# Editing a minibinder against a Shewanella Lon domain protein

Target sequence: MQLALFPLPICLLPGGFTKLRIFEPRYKRLVSESLSSGMGFGLCMLGENNEPMPVATRVEIIDFEALDDGLLGISIAGIERIEILSWHSESDGLKRGEARILSPWEPSKVNKDHLLLSQRLEEVMHAFPQQQNLNQTADFNDLTWVCQRWLELLPIALVHKQQCYRQDSPDMALALLEQIIEKE

Starting binder, 66 residues: MKVKKVTIEEFEEMMEDLYEEYLENIIVSYLDKETLYKIFEFTIEAYIKLFEDYGDDEVVVVEDED

In silico complex, binder last:
């Protein structure tokens, strides 16, 4: 499928939410096209030379409003994991690429070995209210969901987040989280 | 991936360097810098708190591979 691409130094995975403030004309065009097509756009982690990293998230706009001084506010939801096969820049600098849908990370139950990951995530989210006040789909009993939220939150370089995200399962992210959070 | 421990001070310096690089790229891309800055600050503060709650003065980071 063809998608407009938005490279940003943030990580948003399926089931995640965030808000963006848009002021650049090319990205206002991206928002308009995303709403008209109903396919959203590709939110890409920022690679070398400000290029999109190869595994990204197709996001959909779930709310928008005109802001002061001509800014456009959007709330976006991560929908599905995608691979960017190729991309090019259009005349105004908007990136557009050929993407394919990747297999979703499968849900799994949090068992006793991973209770701490779920509990610590819930504590962090309660102590630091985020832009994701719309966490109505939160599932602290789904280990995959827990790993995705941790991977978004972790203050590690985007290249390491990409290494985890390009796997067909959360196993690499889980192994990292066990070393960081479940440390004994 | 391999991890190591650094002091909170070392961690904050590492994050300042990393986010300074990212914020320079945001200026060029004309995105709302304030929103991204708040996300970065939240991330750093939340992460440090995970270790401070145990009385630790060190945090775990991912080790760079050559």
């Amino acid at each position: 499928m063809q998608l407009a691409l938005f490279p940003l130094p943030i990580c948003l995975l399926p089931g995640g939410f965030t808000k963006l403030r848009i002021f650049e004309p090319r990205y206002k065009r991206l928002v308009s096209e995303s709403l008209s097509s109903g396919m959203g756009f590709g939110l890409c982690m920022l690679g070398e030379n400000n290029e999109p990293m190869p595994v990204a998230t197709r996001v959909e706009i779930i709310d928008f409003e005109a802001l002061d001084d001509g800014l456009l506010g959007i709330s976006i939801a991560g929908i599905e994991r995608i691979e960017i096969l190729s991309w090019h820049s259009e005349s105004d600098g908007l990136k557009r690429g050929e993407a394919r849908i990747l297999s979703p990370w499968e849900p799994s139950k949090v068992n006793k070995d991973h209770l701490l990951l779920s509990q610590r995530l819930e504590e962090v989210m309660h102590a630091f209210p985020q832009q994701q006040n719309l966490n109505q789909t939160a599932d602290f009993n789904d280990l995959t969901w827990v790993c995705q939220r941790w991977l978004e939150l972790l203050p590690i370089a985007l290249v390491h987040k990409q290494q985890c995200y390009r796997q067909d399962s959360p196993d690499m992210a889980l192994a990292l989280l066990e070393q960081i959070i479940e440390k004994e | 991936m391999k991890v190591k421990k650094v002091t909170i001070e070392e961690f904050e310096e590492m994050m300042e360097d990393l986010y300074e690089e990212y914020l320079e790229n945001i200026i060029v891309s004309y995105l709302d810098k304030e929103t991204l800055y708040k996300i970065f600050e939240f991330t750093i503060e939340a992460y440090i708190k995970l270790f401070e709650d145990y009385g630790d003065d060190e945090v775990v980071v991912v080790e760079d591979e050559d």

The target is an ATP-dependent protease La (LON) domain protein from Shewanella, possibly a single domain of it. Every structure and every effect on binding described here is computed, and none is measured.

The site includes a target loop around Pro9, a strand carrying Arg21, a stretch from Trp150 to His160, and a region running from Arg120 to Phe128. The binder meets it mainly with two helices and the loop between them. Each candidate is made from the best design so far and compared with it, and all edits are in the binder.

## p.Phe11Ile

Phe11, in the binder's first helix, rests against target Pro155. Replacing it with isoleucine is predicted to be strongly unfavorable for binding, and the starting design is kept.

The candidate has no reliable modelled placement, so its contacts cannot be read. Aromatic faces stack well on proline rings, and a shorter, branched side chain probably cannot provide the same cover.

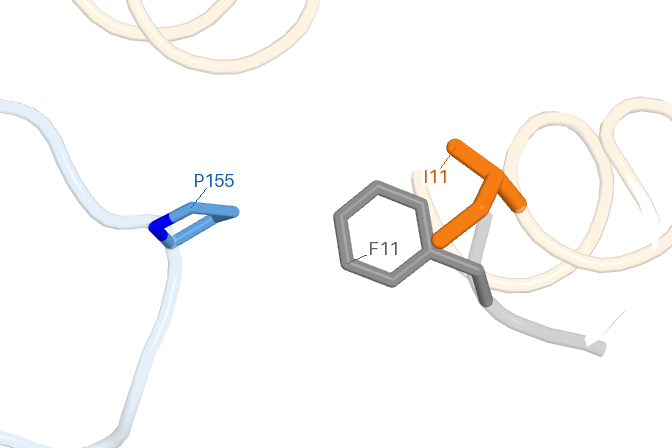
The p.Phe11Ile edit beside target Pro155, with the old side chain gray, the new one orange and target residues blue. Here and below, any dashes link polar atoms that lie close in one sampled model; only those that persist from model to model count as bonds in the text.

## p.Leu36Asn and p.Tyr47Trp

Both positions lie in the second helix. Leu36 touches target Pro9, while Tyr47 lies against target Leu154, Pro155 and Ile180. With these edits, the binder is predicted to bind less tightly, so neither is retained.

Again the complex is too uncertain to interpret. Asparagine brings a polar group to a nonpolar contact, and tryptophan may crowd its neighbors; either could be responsible.

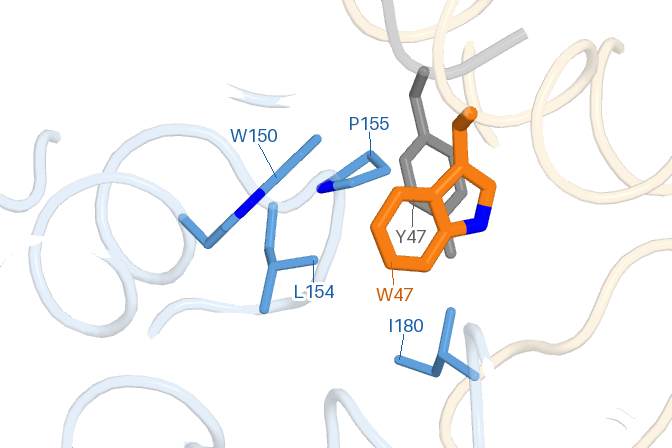
The p.Tyr47Trp edit with target Trp150, Leu154, Pro155 and Ile180.

## p.Ile27Asp and p.Thr43His

Ile27, in the loop between the helices, has no stable contact with the target. Thr43, in the second helix, touches target Pro155. With both edits in place, predicted binding rises sharply, and this candidate becomes the best design so far.

Asp27 forms a salt bridge with target Arg26, makes backbone-mediated hydrogen bonds with Arg26 and Asn50, and rests against Asn50. His43 settles against target Leu153. An idle hydrophobic residue has become a charge partner, a plausible benefit, although the credit cannot be divided between the edits.

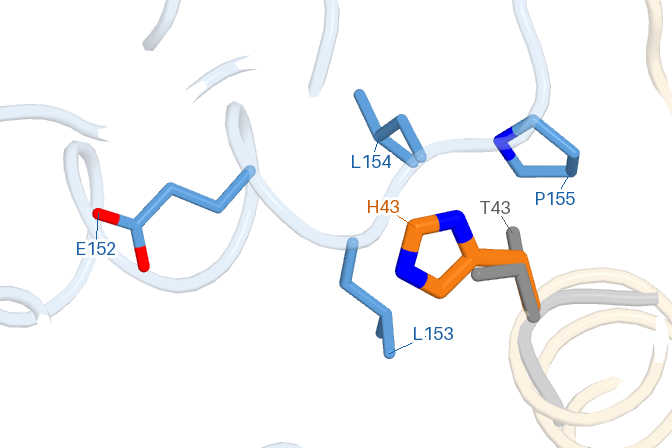
The p.Thr43His edit with target Glu152, Leu153, Leu154 and Pro155.

## p.Tyr22Val

Tyr22, in the first helix, contacts target Pro9 and Leu158 and hydrogen-bonds to the Leu158 backbone. The computed reading of valine here is probably a large loss in affinity, and tyrosine stays.

Val22 reaches only Pro9. Binder Leu18 also leaves target Ala157, and both the Asp27 salt bridge and the backbone hydrogen bond between binder Leu50 and target Arg120 disappear. Tyrosine seems to bridge separate parts of the target and thereby steady other contacts.

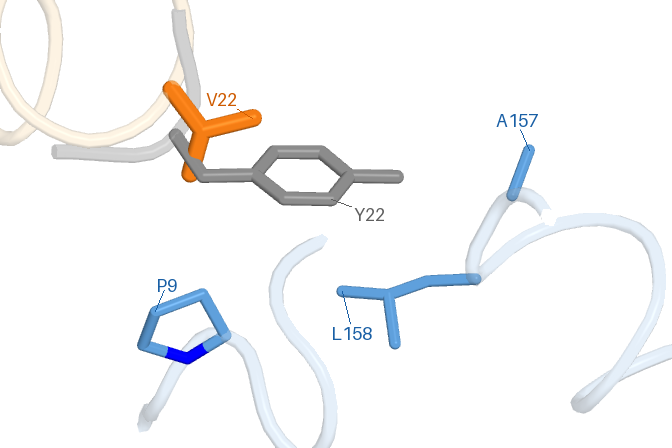
The p.Tyr22Val edit with target Pro9, Ala157 and Leu158.

## p.Asp56His

Asp56 sits in a loop after the second helix and has no lasting target contact. Histidine here is predicted to be favorable for binding and is carried forward.

His56 only grazes target Glu184, while binder Met1 gains a contact with target Gln163. Removing a negative charge near a glutamate may ease repulsion, but such sparse contacts do not establish the cause.

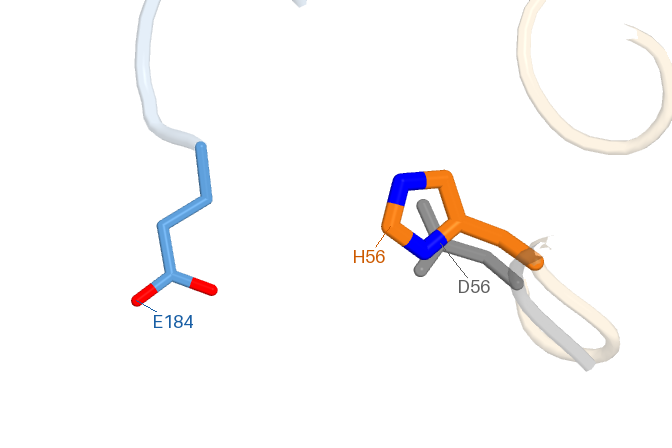
The p.Asp56His edit beside target Glu184.

## p.Tyr22Glu

This candidate puts glutamate in place of the tyrosine that spans target Pro9 and Leu158. With this edit, the modelled binder appears to bind much less tightly, and the candidate is set aside.

Glu22 keeps the Pro9 contact but loses Leu158 and the hydrogen bond, and binder Leu18 again parts from target Ala157. A nonpolar and a charged replacement give the same pattern, suggesting that the position needs tyrosine's reach, ring and hydroxyl in some combination.

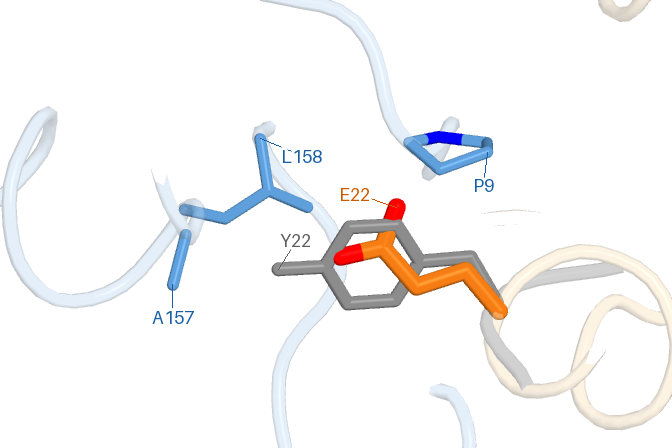
The p.Tyr22Glu edit with target Pro9, Ala157 and Leu158.

## p.Lys49Glu and p.His56Phe

Lys49, in the second helix, lies along target Ala127 and Phe128, and His56 brushes target Glu184. With these edits in place, predicted binding falls steeply, and both are discarded.

Neither new residue holds a target contact, and binder Met1 loses target Gln163. Glutamate has a shorter nonpolar stem than lysine to lay against a ring, while phenylalanine offers nothing polar to Glu184. Either may contribute.

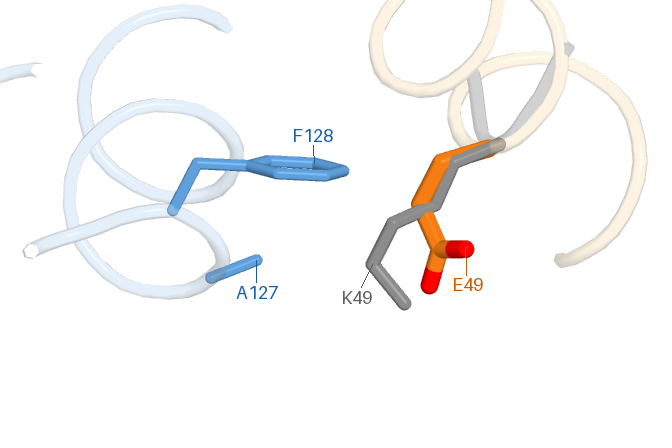
The p.Lys49Glu edit with target Ala127 and Phe128.

## p.Leu50Glu

Leu50, late in the second helix, nestles against target Arg120, Val124 and Trp150, with a backbone hydrogen bond to Arg120. The modelled verdict on glutamate is probably a large loss in affinity, so leucine remains.

No dependable arrangement of the complex emerges. The nearby arginine might seem to invite an acid, but burying a carboxylate against valine and tryptophan probably costs more than a salt bridge could repay.

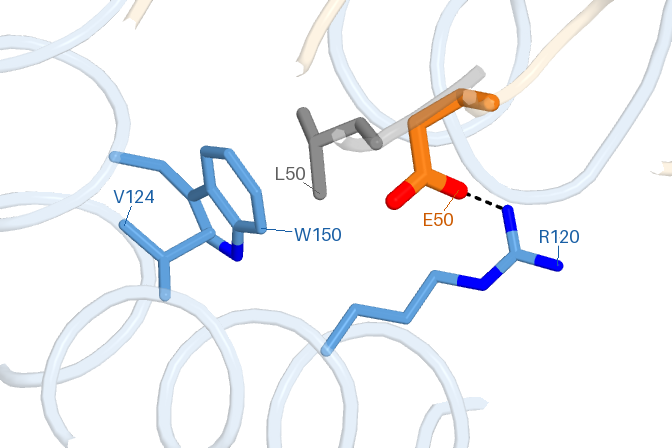
The p.Leu50Glu edit with target Arg120, Val124 and Trp150.

## p.Leu31Trp and p.His43Thr

Leu31, near the start of the second helix, touches target Phe6. His43, which touches target Leu153, reverts to its original threonine. The pair is predicted to be strongly unfavorable for binding and is not kept.

Trp31 lies against target Phe23 and Leu71, and Thr43 returns to Pro155. Binder Asp64 gains a hydrogen bond to target His160, but Met1 loses its contact with target Gln163 and its backbone hydrogen bond with Gln179. The result fits a useful role for His43, but the bulky tryptophan could equally be displacing the binder.

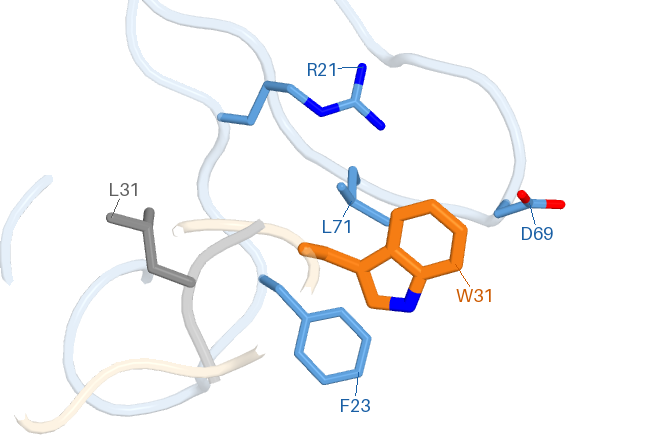
The p.Leu31Trp edit with target Arg21, Phe23, Asp69 and Leu71, the old binder superimposed on the new pose.

## p.Leu36Val and p.Phe51Tyr

In the second helix, Leu36 contacts target Pro9, and Phe51 lies just within reach of target Arg120 and Ile180. With these edits, the binder is expected to bind far less tightly, and the best design so far stands.

Tyr51 hydrogen-bonds to the target Ile180 backbone, but Val36 makes no steady contact. Binder Tyr30 and Leu31 find new contacts around target Phe6, Leu8 and Pro9, while the Leu18 contact, Tyr22 hydrogen bond and Asp27 salt bridge vanish. Leucine's reach at position 36 may matter, although neither replacement there is tested alone.

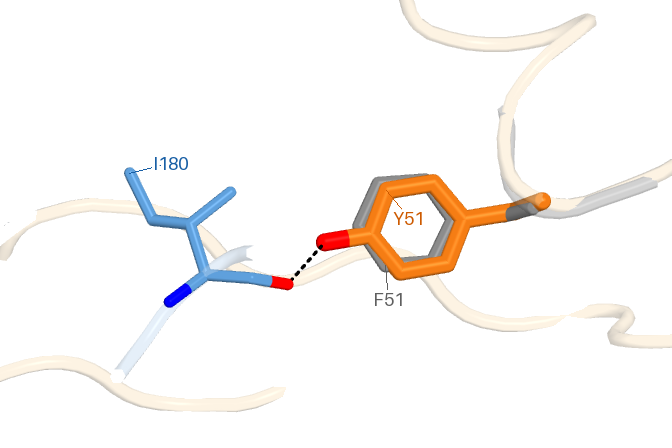
The p.Phe51Tyr edit beside target Ile180.

## p.Val28Ile

Val28, in the loop between the helices, has no persistent target contact. With isoleucine in place, predicted binding stays about level, and valine is retained.

Ile28 likewise holds no contact, though binder Tyr30 now touches target Phe6. An extra carbon probably matters little on a side chain so loosely engaged.

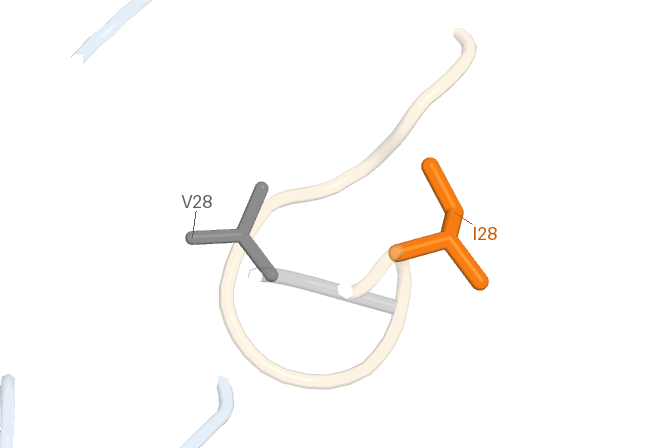
The p.Val28Ile edit, with the old binder superimposed on the new pose and no target residue near enough to draw.

## p.Ile39Met

Ile39, in the second helix, sits against target Ile10. The computed reading of methionine is probably no real difference in affinity, and the edit is not adopted.

Met39 keeps the same partner, and binder Tyr54 gains a hydrogen bond to target Arg120. Either hydrophobic side chain appears adequate for this contact.

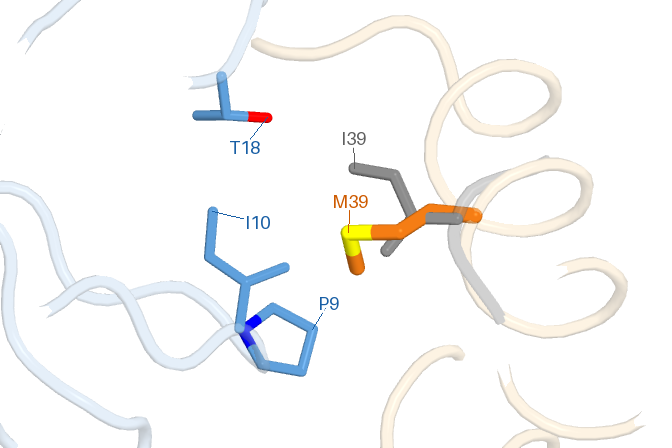
The p.Ile39Met edit with target Pro9, Ile10 and Thr18.

## p.Ala46Gly

Ala46, in the second helix, presses against target Phe128. Glycine is predicted to be unfavorable for binding, so alanine stays.

Gly46 only skims target Val124 and Phe128, while binder Tyr30 picks up target Phe6. Losing the methyl group probably leaves a gap against the ring, and glycine may also loosen the helix.

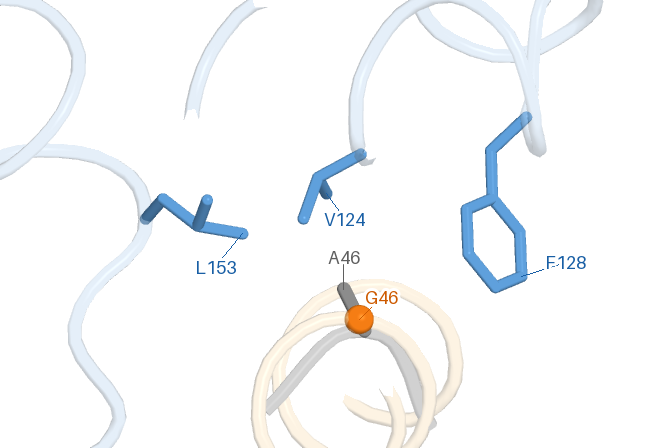
The p.Ala46Gly edit with target Val124, Phe128 and Leu153.

## p.Asp32Gln

Asp32, early in the second helix, lies against target Arg21 and forms a salt bridge with it. With glutamine, the modelled binder appears to bind more tightly, and this becomes the best design so far.

Gln32 gives up the salt bridge, but contacts target Leu20 and Arg21 and hydrogen-bonds to the Arg21 backbone. Binder Ser29, Leu31 and Leu36 gain contacts with target Phe23, Leu71 and Ile10, respectively. The longer, neutral side chain seems to reach the strand's backbone and seat this end of the helix better.

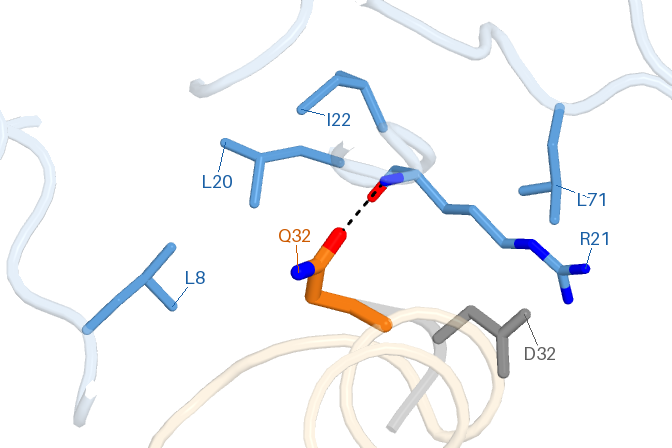
The p.Asp32Gln edit with target Leu8, Leu20, Arg21, Ile22 and Leu71.

## p.Thr35Tyr

Thr35, a helical turn further on, touches target Arg21. With tyrosine in place, computed binding stays roughly level, and threonine is kept.

Tyr35 contacts target Lys19 as well as Arg21. These flexible, charged side chains may offer the ring too little burial to make a difference.

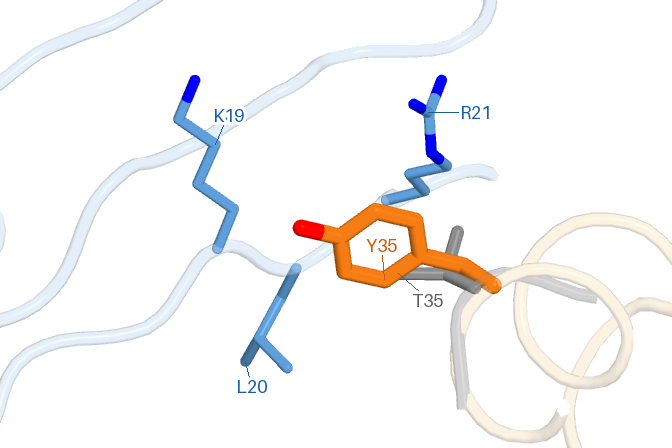
The p.Thr35Tyr edit with target Lys19, Leu20 and Arg21.

## p.Lys49Arg

Lys49 still lies against target Ala127 and Phe128. The prediction for arginine is probably no real change in affinity, and lysine remains.

Arg49 keeps Ala127 but loses Phe128, so that particular contact seems dispensable. A long, positive side chain may suffice, though the earlier glutamate, tested alongside another edit, cannot confirm this.

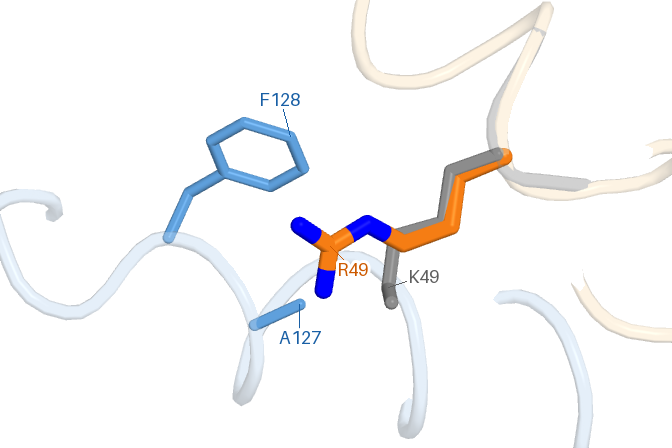
The p.Lys49Arg edit with target Ala127 and Phe128.

## p.Tyr22Glu and p.Gln32Gly

Tyr22 contacts target Pro9 and Leu158, and Gln32 contacts target Leu20 and Arg21; each hydrogen-bonds to the target backbone. Replacing both is predicted to be strongly unfavorable for binding, and neither edit is kept.

Glu22 has no stable contact, and Gly32 merely brushes target Phe23. Binder Ser29 and Tyr30 form new hydrogen bonds to target Glu24 and the Pro7 backbone, and Tyr30 touches Phe6. However, the Leu18 contact and the backbone hydrogen bonds from binder Met1 to target Gln179 and from Asp27 to Arg26 are lost. Since p.Tyr22Glu alone already gives a large predicted loss, glycine's share is unknown.

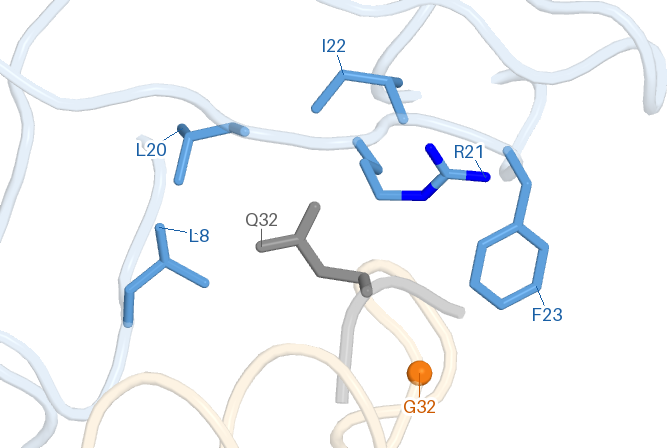
The p.Gln32Gly edit with target Leu8, Leu20, Arg21, Ile22 and Phe23.

## The resulting design

The best design overall carries p.Ile27Asp, p.Asp32Gln, p.Thr43His and p.Asp56His. It is predicted to bind far better than the starting design, and its interface is modelled with confidence.

Final sequence: MKVKKVTIEEFEEMMEDLYEEYLENIDVSYLQKETLYKIFEFHIEAYIKLFEDYGHDEVVVVEDED

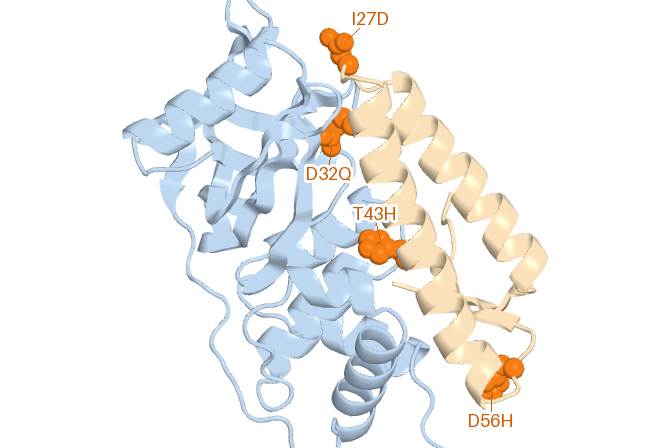
The whole final complex, with the target pale blue, the binder pale orange and side chains that differ from the start shown as orange spheres.

## What this target wants from a binder

The predictions favor nonpolar packing secured by hydrogen bonds to the target backbone. The clearest requirements are binder Phe11 on target Pro155, Tyr22 spanning Pro9 and Leu158, Leu50 against Trp150, and the methyl group of Ala46 against Phe128. Binder Leu36 on Pro9 and Tyr47 beside Pro155 also look worth preserving, though they are changed only in pairs of edits.

Around this core, the predictions favor glutamine at binder position 32 for the target Arg21 backbone, and histidine over aspartate at 56. Binder Asp27, facing target Arg26, and His43, against Leu153, are favored together. Positions 28, 35, 39 and 49 tolerate the single replacements tried, without predicted gain.

The changes to avoid are shrinking the aromatic residues at 11 and 22, placing an acid at 22 or 50, and removing the side chain at 46. An added contact or salt bridge is no guarantee of better predicted binding, which appears to depend on how well the whole binder stays seated.